Side-chain substitutions in a minibinder against YedF

The binder covers a patch of the bacterial sulfurtransferase-like selenium metabolism protein YedF where strands, loops and helices meet. A strand offers exposed backbone for hydrogen bonding, and the nearby helices present several acidic side chains. The binder, 71 residues long, lays two helices across this surface.

Target sequence: MNKVWIINRSAMGEGDRELGETLMRAFLNKLRARDEVPAAMLFYNEGVKLLTTGSYVLDAFDALEQKGVQLLACGTCLNYYGLSDTLRIGQVSNMEEIVDYMHRADQVITL

Starting binder sequence: GHHHGNLNPAEKVAQRARLARVRAKMARARRRFEEMAAKAKSEEDYQEYKRRFEQNMARFKRDMAEIEAEQ

Computed backbone of the complex, before any changes:
Amino acid sequence: MNKVWIINRSAMGEGDRELGETLMRAFLNKLRARDEVPAAMLFYNEGVKLLTTGSYVLDAFDALEQKGVQLLACGTCLNYYGLSDTLRIGQVSNMEEIVDYMHRADQVITL
Amino acid sequence: GHHHGNLNPAEKVAQRARLARVRAKMARARRRFEEMAAKAKSEEDYQEYKRRFEQNMARFKRDMAEIEAEQ
Repeated sequence: MNKVWIINRSAMGEGDRELGETLMRAFLNKLRARDEVPAAMLFYNEGVKLLTTGSYVLDAFDALEQKGVQLLACGTCLNYYGLSDTLRIGQVSNMEEIVDYMHRADQVITL
Repeated sequence: GHHHGNLNPAEKVAQRARLARVRAKMARARRRFEEMAAKAKSEEDYQEYKRRFEQNMARFKRDMAEIEAEQ
């Protein structure tokens, strides 16, 4: 529970979509290869799309989950996008739980 | 014919490992729900936590059924 990452976009950074997706894939591949992994990754807004059917990075998040990373997706956001039945990895969470994870973390990093 | 002849030994090991991973996710989801339920400040909050827990469990049960159906 030392580090928690926030993922609130479906690409890394604002700007060119294709470049942002390339950067996200590269970042996650580097992160999954490290010995140190975050305790949790929290997904809200467009970030929840990354854990659903058709996501270009499902394999990377699956590898992180297998290393013990908790992947928590905002249920309200999934409902808003009509994606509640398409979550393929991680678990549905709620905003109180997401706040709790942020408060208990030693470090919170927003991607 | 034979009721288990569709999977070779290596495939059976892989299937068991995948099922074990789903069961571990279910156990973590139950622990998270128990933690949230213990500090719920209202009935509405408790019901939301329970609904999300049930949503996760339903999905994991479908995952297990899909893994078991793979030949």

All structures and effects on binding described here are computed, and none has been tested by experiment. Each variant is made from the working design, the best so far, and compared with it. Residues named below with numbers up to 60 belong to the binder, and those from 65 upward to the target.

Variant 1. Due to asparagine in place of Arg32, the predicted interaction is undermined. In the starting design this first-helix arginine packs against and hydrogen-bonds to the target's Gln91 and forms a salt bridge with Glu97. A short, neutral amide cannot supply that ion pair, a plausible cause, although the variant yields no reliable bound structure to inspect.

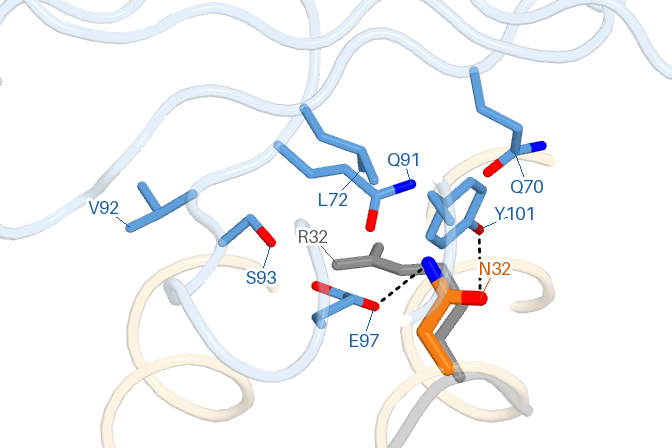
Asparagine (orange) in place of Arg32 (gray), with target residues in blue, including Gln91 and Glu97. Only one of the repeated predictions is pictured each time, with dashes for its possible hydrogen bonds; the text counts only contacts that most of the models share.

Variant 2. The variant with valine in place of Asn56, set against the working design, is predicted to be a far weaker binder. From the second helix, Asn56 rests against the target's Gln91 and Val92 and hydrogen-bonds to the Val92 backbone. A valine side chain cannot make that bond, but its actual contacts are uncertain because the binder cannot be placed with confidence.

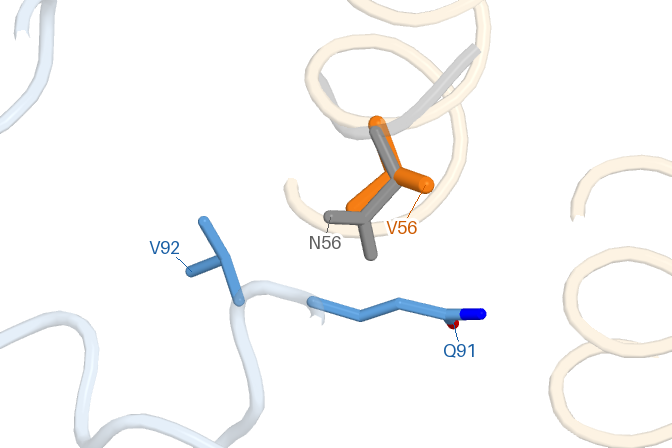
Valine in place of Asn56, superimposed on the earlier design's pose beside target Gln91 and Val92.

Variant 3. With histidine in place of both Arg21 and Arg52, the binder's modeled hold tightens greatly. On the first helix, His21 keeps the contact with the target's Gln66 and adds a hydrogen bond to it. On the second, His52 stays against Val92 but gives up Gly75. Elsewhere Arg32 gains packing with Glu97, while Tyr49 leaves Glu96 and Arg59 leaves Leu87. Compact rings may fit these sites better than long, flexible arginines, though neither substitution can be credited alone. Both enter the working design.

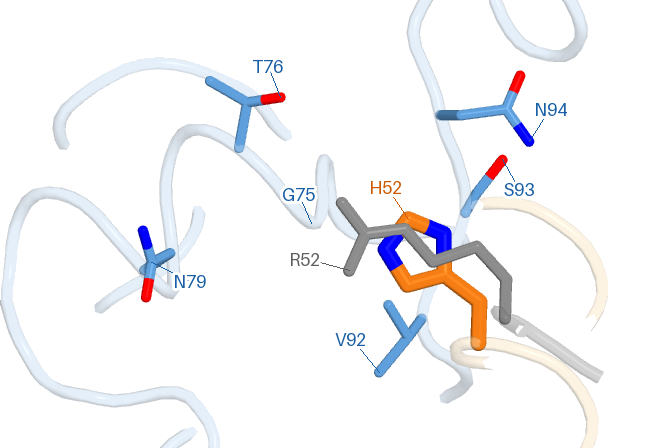
Histidine in place of Arg52, near target Gly75, Val92, Ser93 and Asn94.

Variant 4. With tyrosine in place of Lys41, predicted binding is impaired. Neither side chain at this loop position touches the target consistently, and Arg59 regains its contact with Leu87. The contacts do not explain the decline, and Lys41 stays.

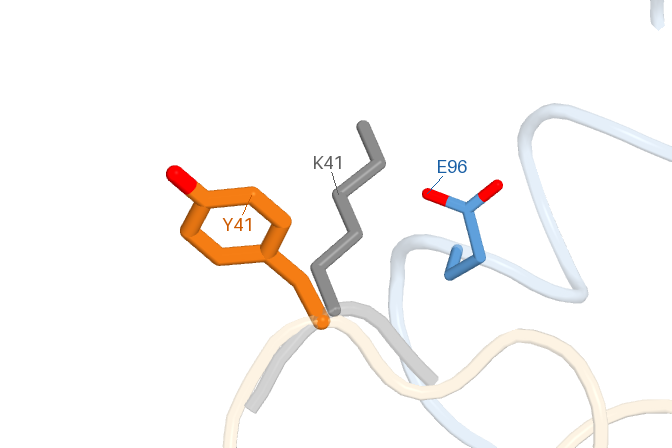
Tyrosine in place of Lys41, shown with target Glu96.

Variant 5. The binder bearing lysine in place of Arg32 and phenylalanine in place of Tyr49 is expected to stick worse than the working design. Lys32 loses arginine's contacts with Leu72, Gln91 and the Val92 backbone, and its salt bridge moves from Glu97 to Asp100, near the like charge of Arg104. Phe49, on the second helix, keeps Asn94 and adds Glu96. The relocated charge may be responsible, but this pair does not separate the two effects. Neither is kept.

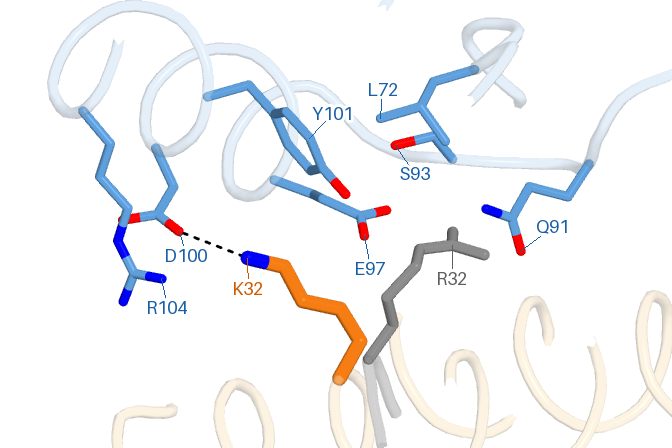
Lysine in place of Arg32, with target Gln91, Glu97, Asp100 and Arg104.

Variant 6. Asparagine in place of Phe60 leaves the predicted interaction essentially undisturbed. This second-helix position trades ring packing against the target's Gln91 for a hydrogen bond to it. Meanwhile Arg32 lets go of Gln91 and the Val92 backbone and meets Tyr101. The gains and losses appear to balance, and Phe60 remains.

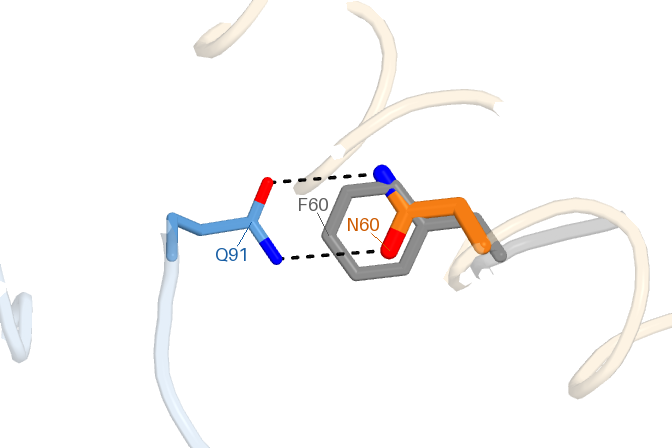
Asparagine in place of Phe60, beside target Gln91.

Variant 7. The variant with glutamine in place of His52 is computed to be about equivalent to the working design. Glutamine still lies against the target's Val92, and its amide adds hydrogen bonds to Asn94 and the Ser93 backbone. Such bonds may only repay the cost of taking polar groups out of water. His52 is retained.

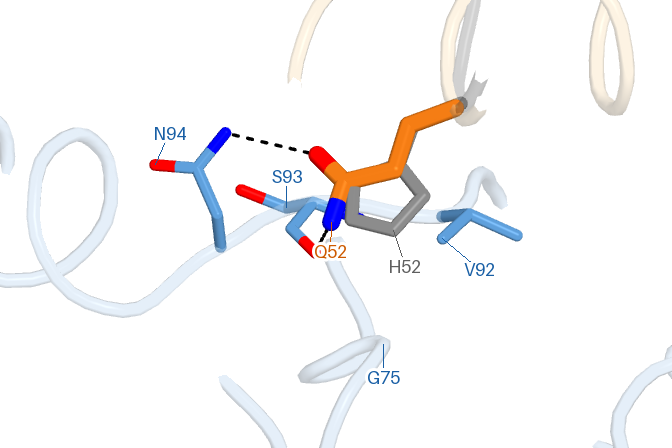
Glutamine in place of His52, with target Gly75, Val92, Ser93 and Asn94.

Variant 8. With histidine in place of Lys25 and threonine in place of Arg32, the modeled hold loosens sharply. Both first-helix positions lose salt bridges, to the target's Glu65 and Glu97 respectively. His25 instead hydrogen-bonds to Gln70 and Thr32 to Glu97, while Arg59 pairs with Glu65 and Glu35 parts from Arg104. The new contacts seem a poor exchange for the old, though each substitution's share is unknown. Both are dropped.

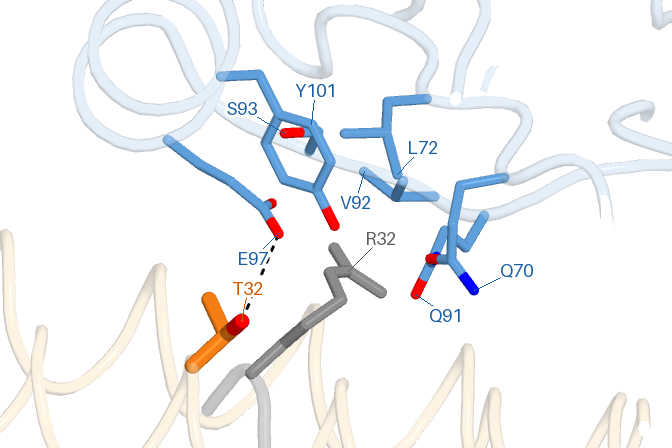
Threonine in place of Arg32, near target Leu72, Gln91, Val92 and Glu97.

Variant 9. With asparagine in place of Glu35 and leucine in place of Glu48, predicted binding is roughly preserved. On the first helix, position 35 loses its salt bridge to the target's Arg104 and only grazes Asp100. On the second, Glu48 merely brushes Thr76 and Asn94, and leucine finds no lasting partner. Both glutamates therefore look dispensable, but the working design is unchanged.

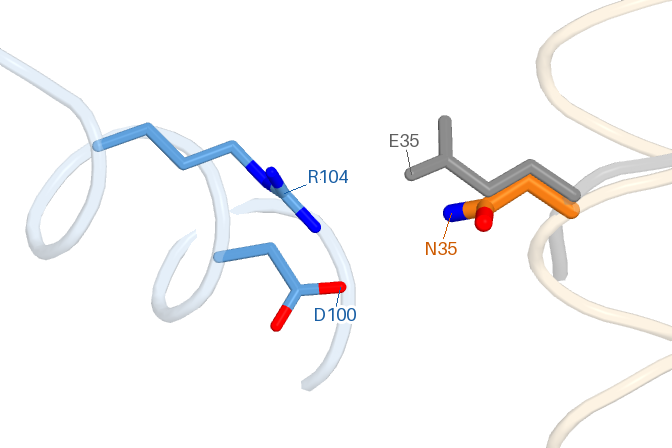
Asparagine in place of Glu35, with target Asp100 and Arg104.

Variant 10. The binder bearing histidine in place of Arg32 is expected to stick far worse than the working design. Histidine hydrogen-bonds to the target's Glu97 and Tyr101, but loses the salt bridge and the contacts with Leu72, Gln91 and Val92. Phe60 also comes away from Gln91. A shorter, mostly neutral ring probably lacks the necessary reach and charge, and arginine stays.

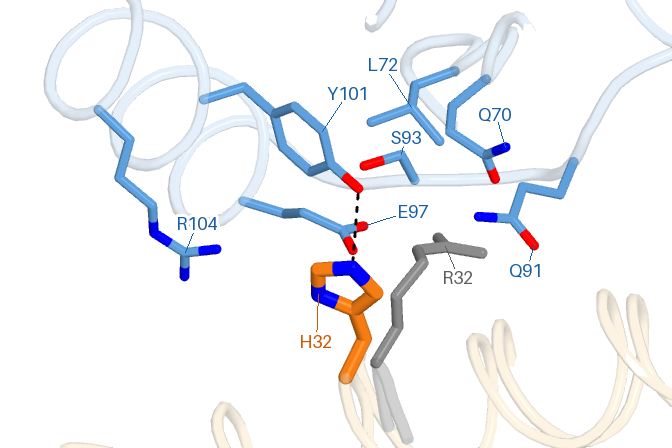
Histidine in place of Arg32, near target Leu72, Gln91, Glu97 and Tyr101.

Variant 11. Tryptophan in place of Phe60 leaves the computed interaction largely undisturbed. The larger ring rests on the target's Gln91 just as the smaller does. Arg32 loses Gln91 and the Val92 backbone and adds a salt bridge to Asp100, close to Arg104. As in variant 6, those strand contacts of Arg32 seem replaceable while its pairing with Glu97 survives. Phe60 is kept.

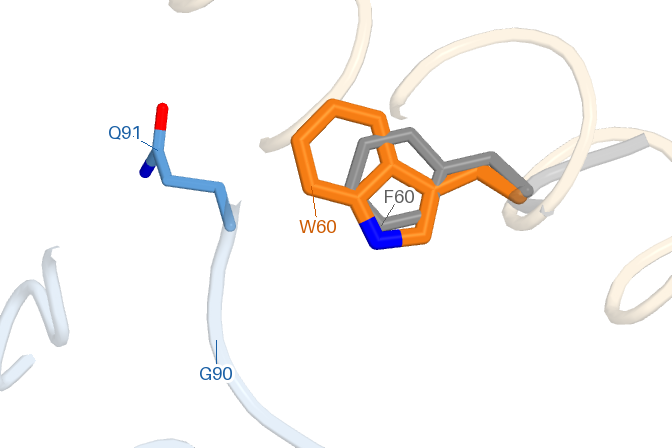
Tryptophan in place of Phe60, beside target Gly90 and Gln91.

Variant 12. The variant with arginine in place of Asn56, set against the working design, is a far weaker binder by prediction. No dependable bound arrangement emerges. Arginine is plausibly too long for the space where asparagine meets the target's Gln91 and bonds to the Val92 backbone, and it is not adopted.

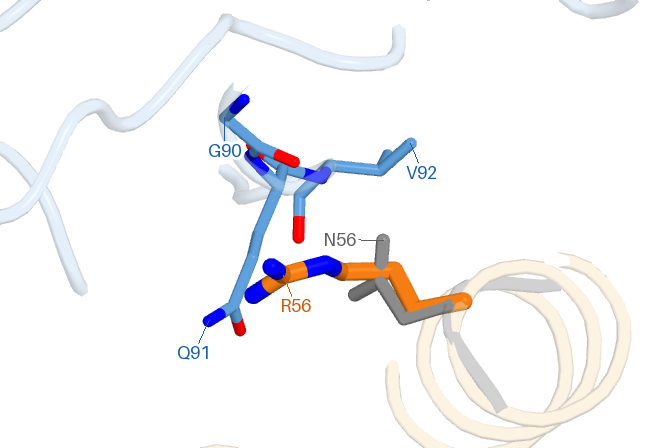
Arginine in place of Asn56, overlaid on the earlier design's pose with target Gly90, Gln91 and Val92.

Variant 13. With aspartate in place of Arg28, the binder's predicted hold tightens. At this first-helix position arginine simply leans on the target's Gln70, whereas the short carboxylate accepts a hydrogen bond from it. His21 also gains contact with Glu65, His52 with the Ser93 backbone and Arg59 with Leu87, although Arg32 loses its bond to Val92. The benefit may come from the new hydrogen bond together with better overall seating. Asp28 joins the working design.

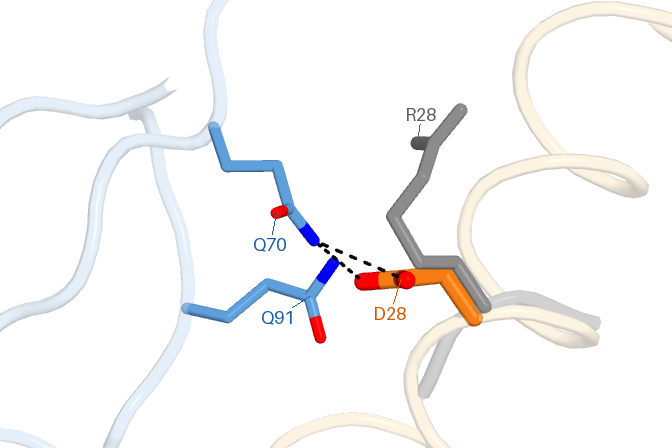
Aspartate in place of Arg28, with target Gln70 and Gln91.

Variant 14. With serine in place of Asp28 and alanine in place of Met36, modeled binding is severely impaired. Serine maintains the hydrogen bond to the target's Gln70, but alanine, further along the first helix, loses methionine's packing against Glu96 and Glu97. That lost packing is the likelier cause, although removing the charge at position 28 could contribute. Neither is carried forward.

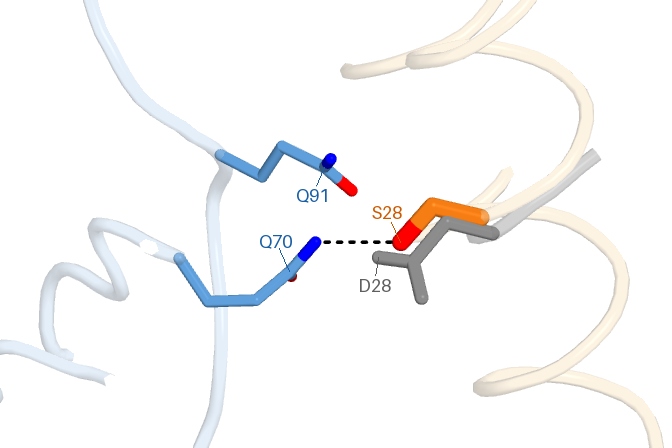
Serine in place of Asp28, with target Gln70 and Gln91.

Variant 15. The binder bearing lysine in place of Arg32, now as the sole substitution, is expected to stick worse than the working design. Lysine hydrogen-bonds to the target's Gln70 and Tyr101, abandoning Gln91 and Glu97, and Asp28 loses its bond to Gln70. Positive charge alone appears insufficient without arginine's broad guanidinium group, which can engage several partners at once. Arg32 remains.

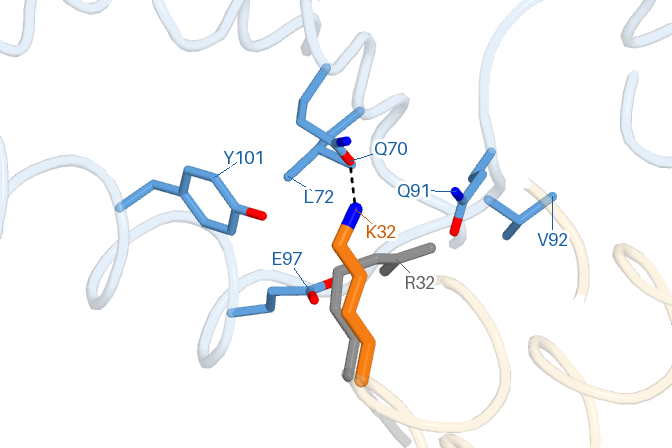
Lysine in place of Arg32, near target Gln70, Gln91, Glu97 and Tyr101.

Variant 16. Due to glutamine in place of Asn56, the predicted interaction is badly undermined. Glutamine reproduces both the packing against the target's Gln91 and Val92 and the backbone hydrogen bond, so its own contacts do not explain the loss. Its extra methylene may displace the helix, since His52 trades its Ser93 bond for contact with Gly75. Asn56 stays.

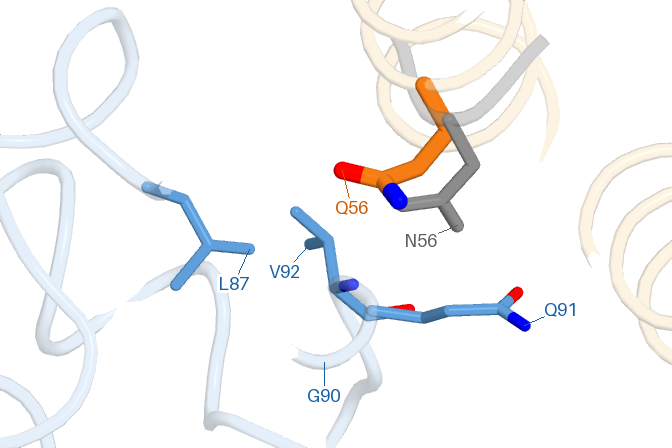
Glutamine in place of Asn56, with target Leu87, Gly90, Gln91 and Val92.

Variant 17. The variant with lysine in place of Met36 is computed to be a far weaker binder than the working design. Lysine still lies against the target's Glu96 and Glu97 and even adds a salt bridge to Asp100, while Arg32 loses its packing against Gln91. These contacts hardly account for so large a decline. Perhaps shielding a charge from water here costs more than the ion pair returns. Met36 is retained.

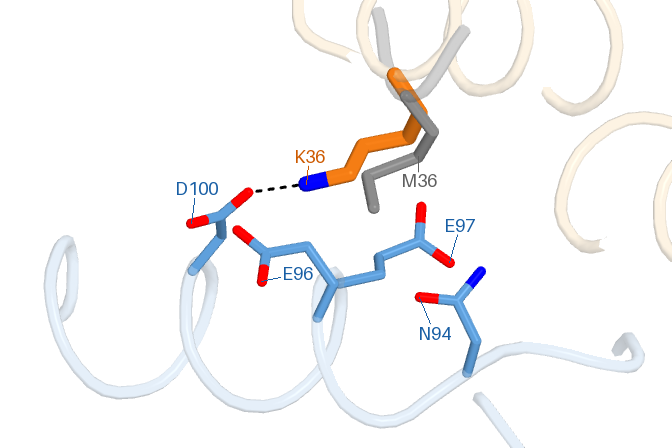
Lysine in place of Met36, with target Asn94, Glu96, Glu97 and Asp100.

The best design overall is variant 13, which carries histidine in place of Arg21 and Arg52 and aspartate in place of Arg28. Its interface is modeled with confidence, and it is predicted to bind far better than the starting design.

Final binder sequence: GHHHGNLNPAEKVAQRARLAHVRAKMADARRRFEEMAAKAKSEEDYQEYKRHFEQNMARFKRDMAEIEAEQ

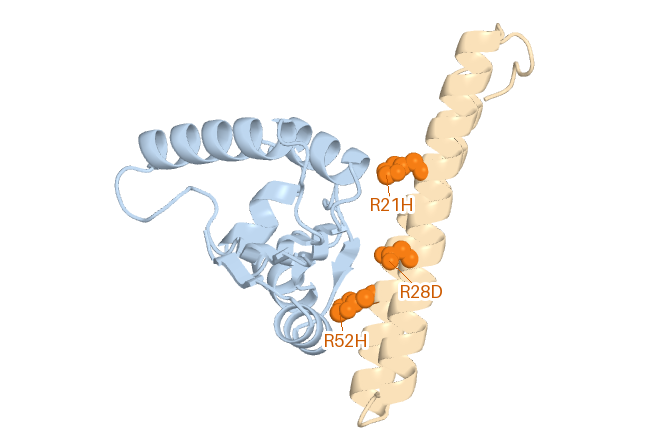
The final complex, with the target pale blue, the binder pale orange and the side chains that differ from the start as orange spheres.

The predictions favor an interface carried by the binder's Arg32, Met36 and Asn56. Position 32 calls for arginine paired with the target's Glu97, position 36 for a long, uncharged side chain across Glu96 and Glu97, and position 56 for a short amide at the Val92 backbone. Around these, the models favor aspartate at 28 facing Gln70, and histidines at 21 and 52, taken together, over arginines. Glutamine serves about as well at 52, position 60 accepts an aromatic ring or asparagine, and the glutamates at 35 and 48 tolerate joint replacement. The changes to avoid, by these predictions, are lysine or shorter polar residues at 32, longer or branched side chains at 56, lysine and probably alanine at 36, and tyrosine at 41.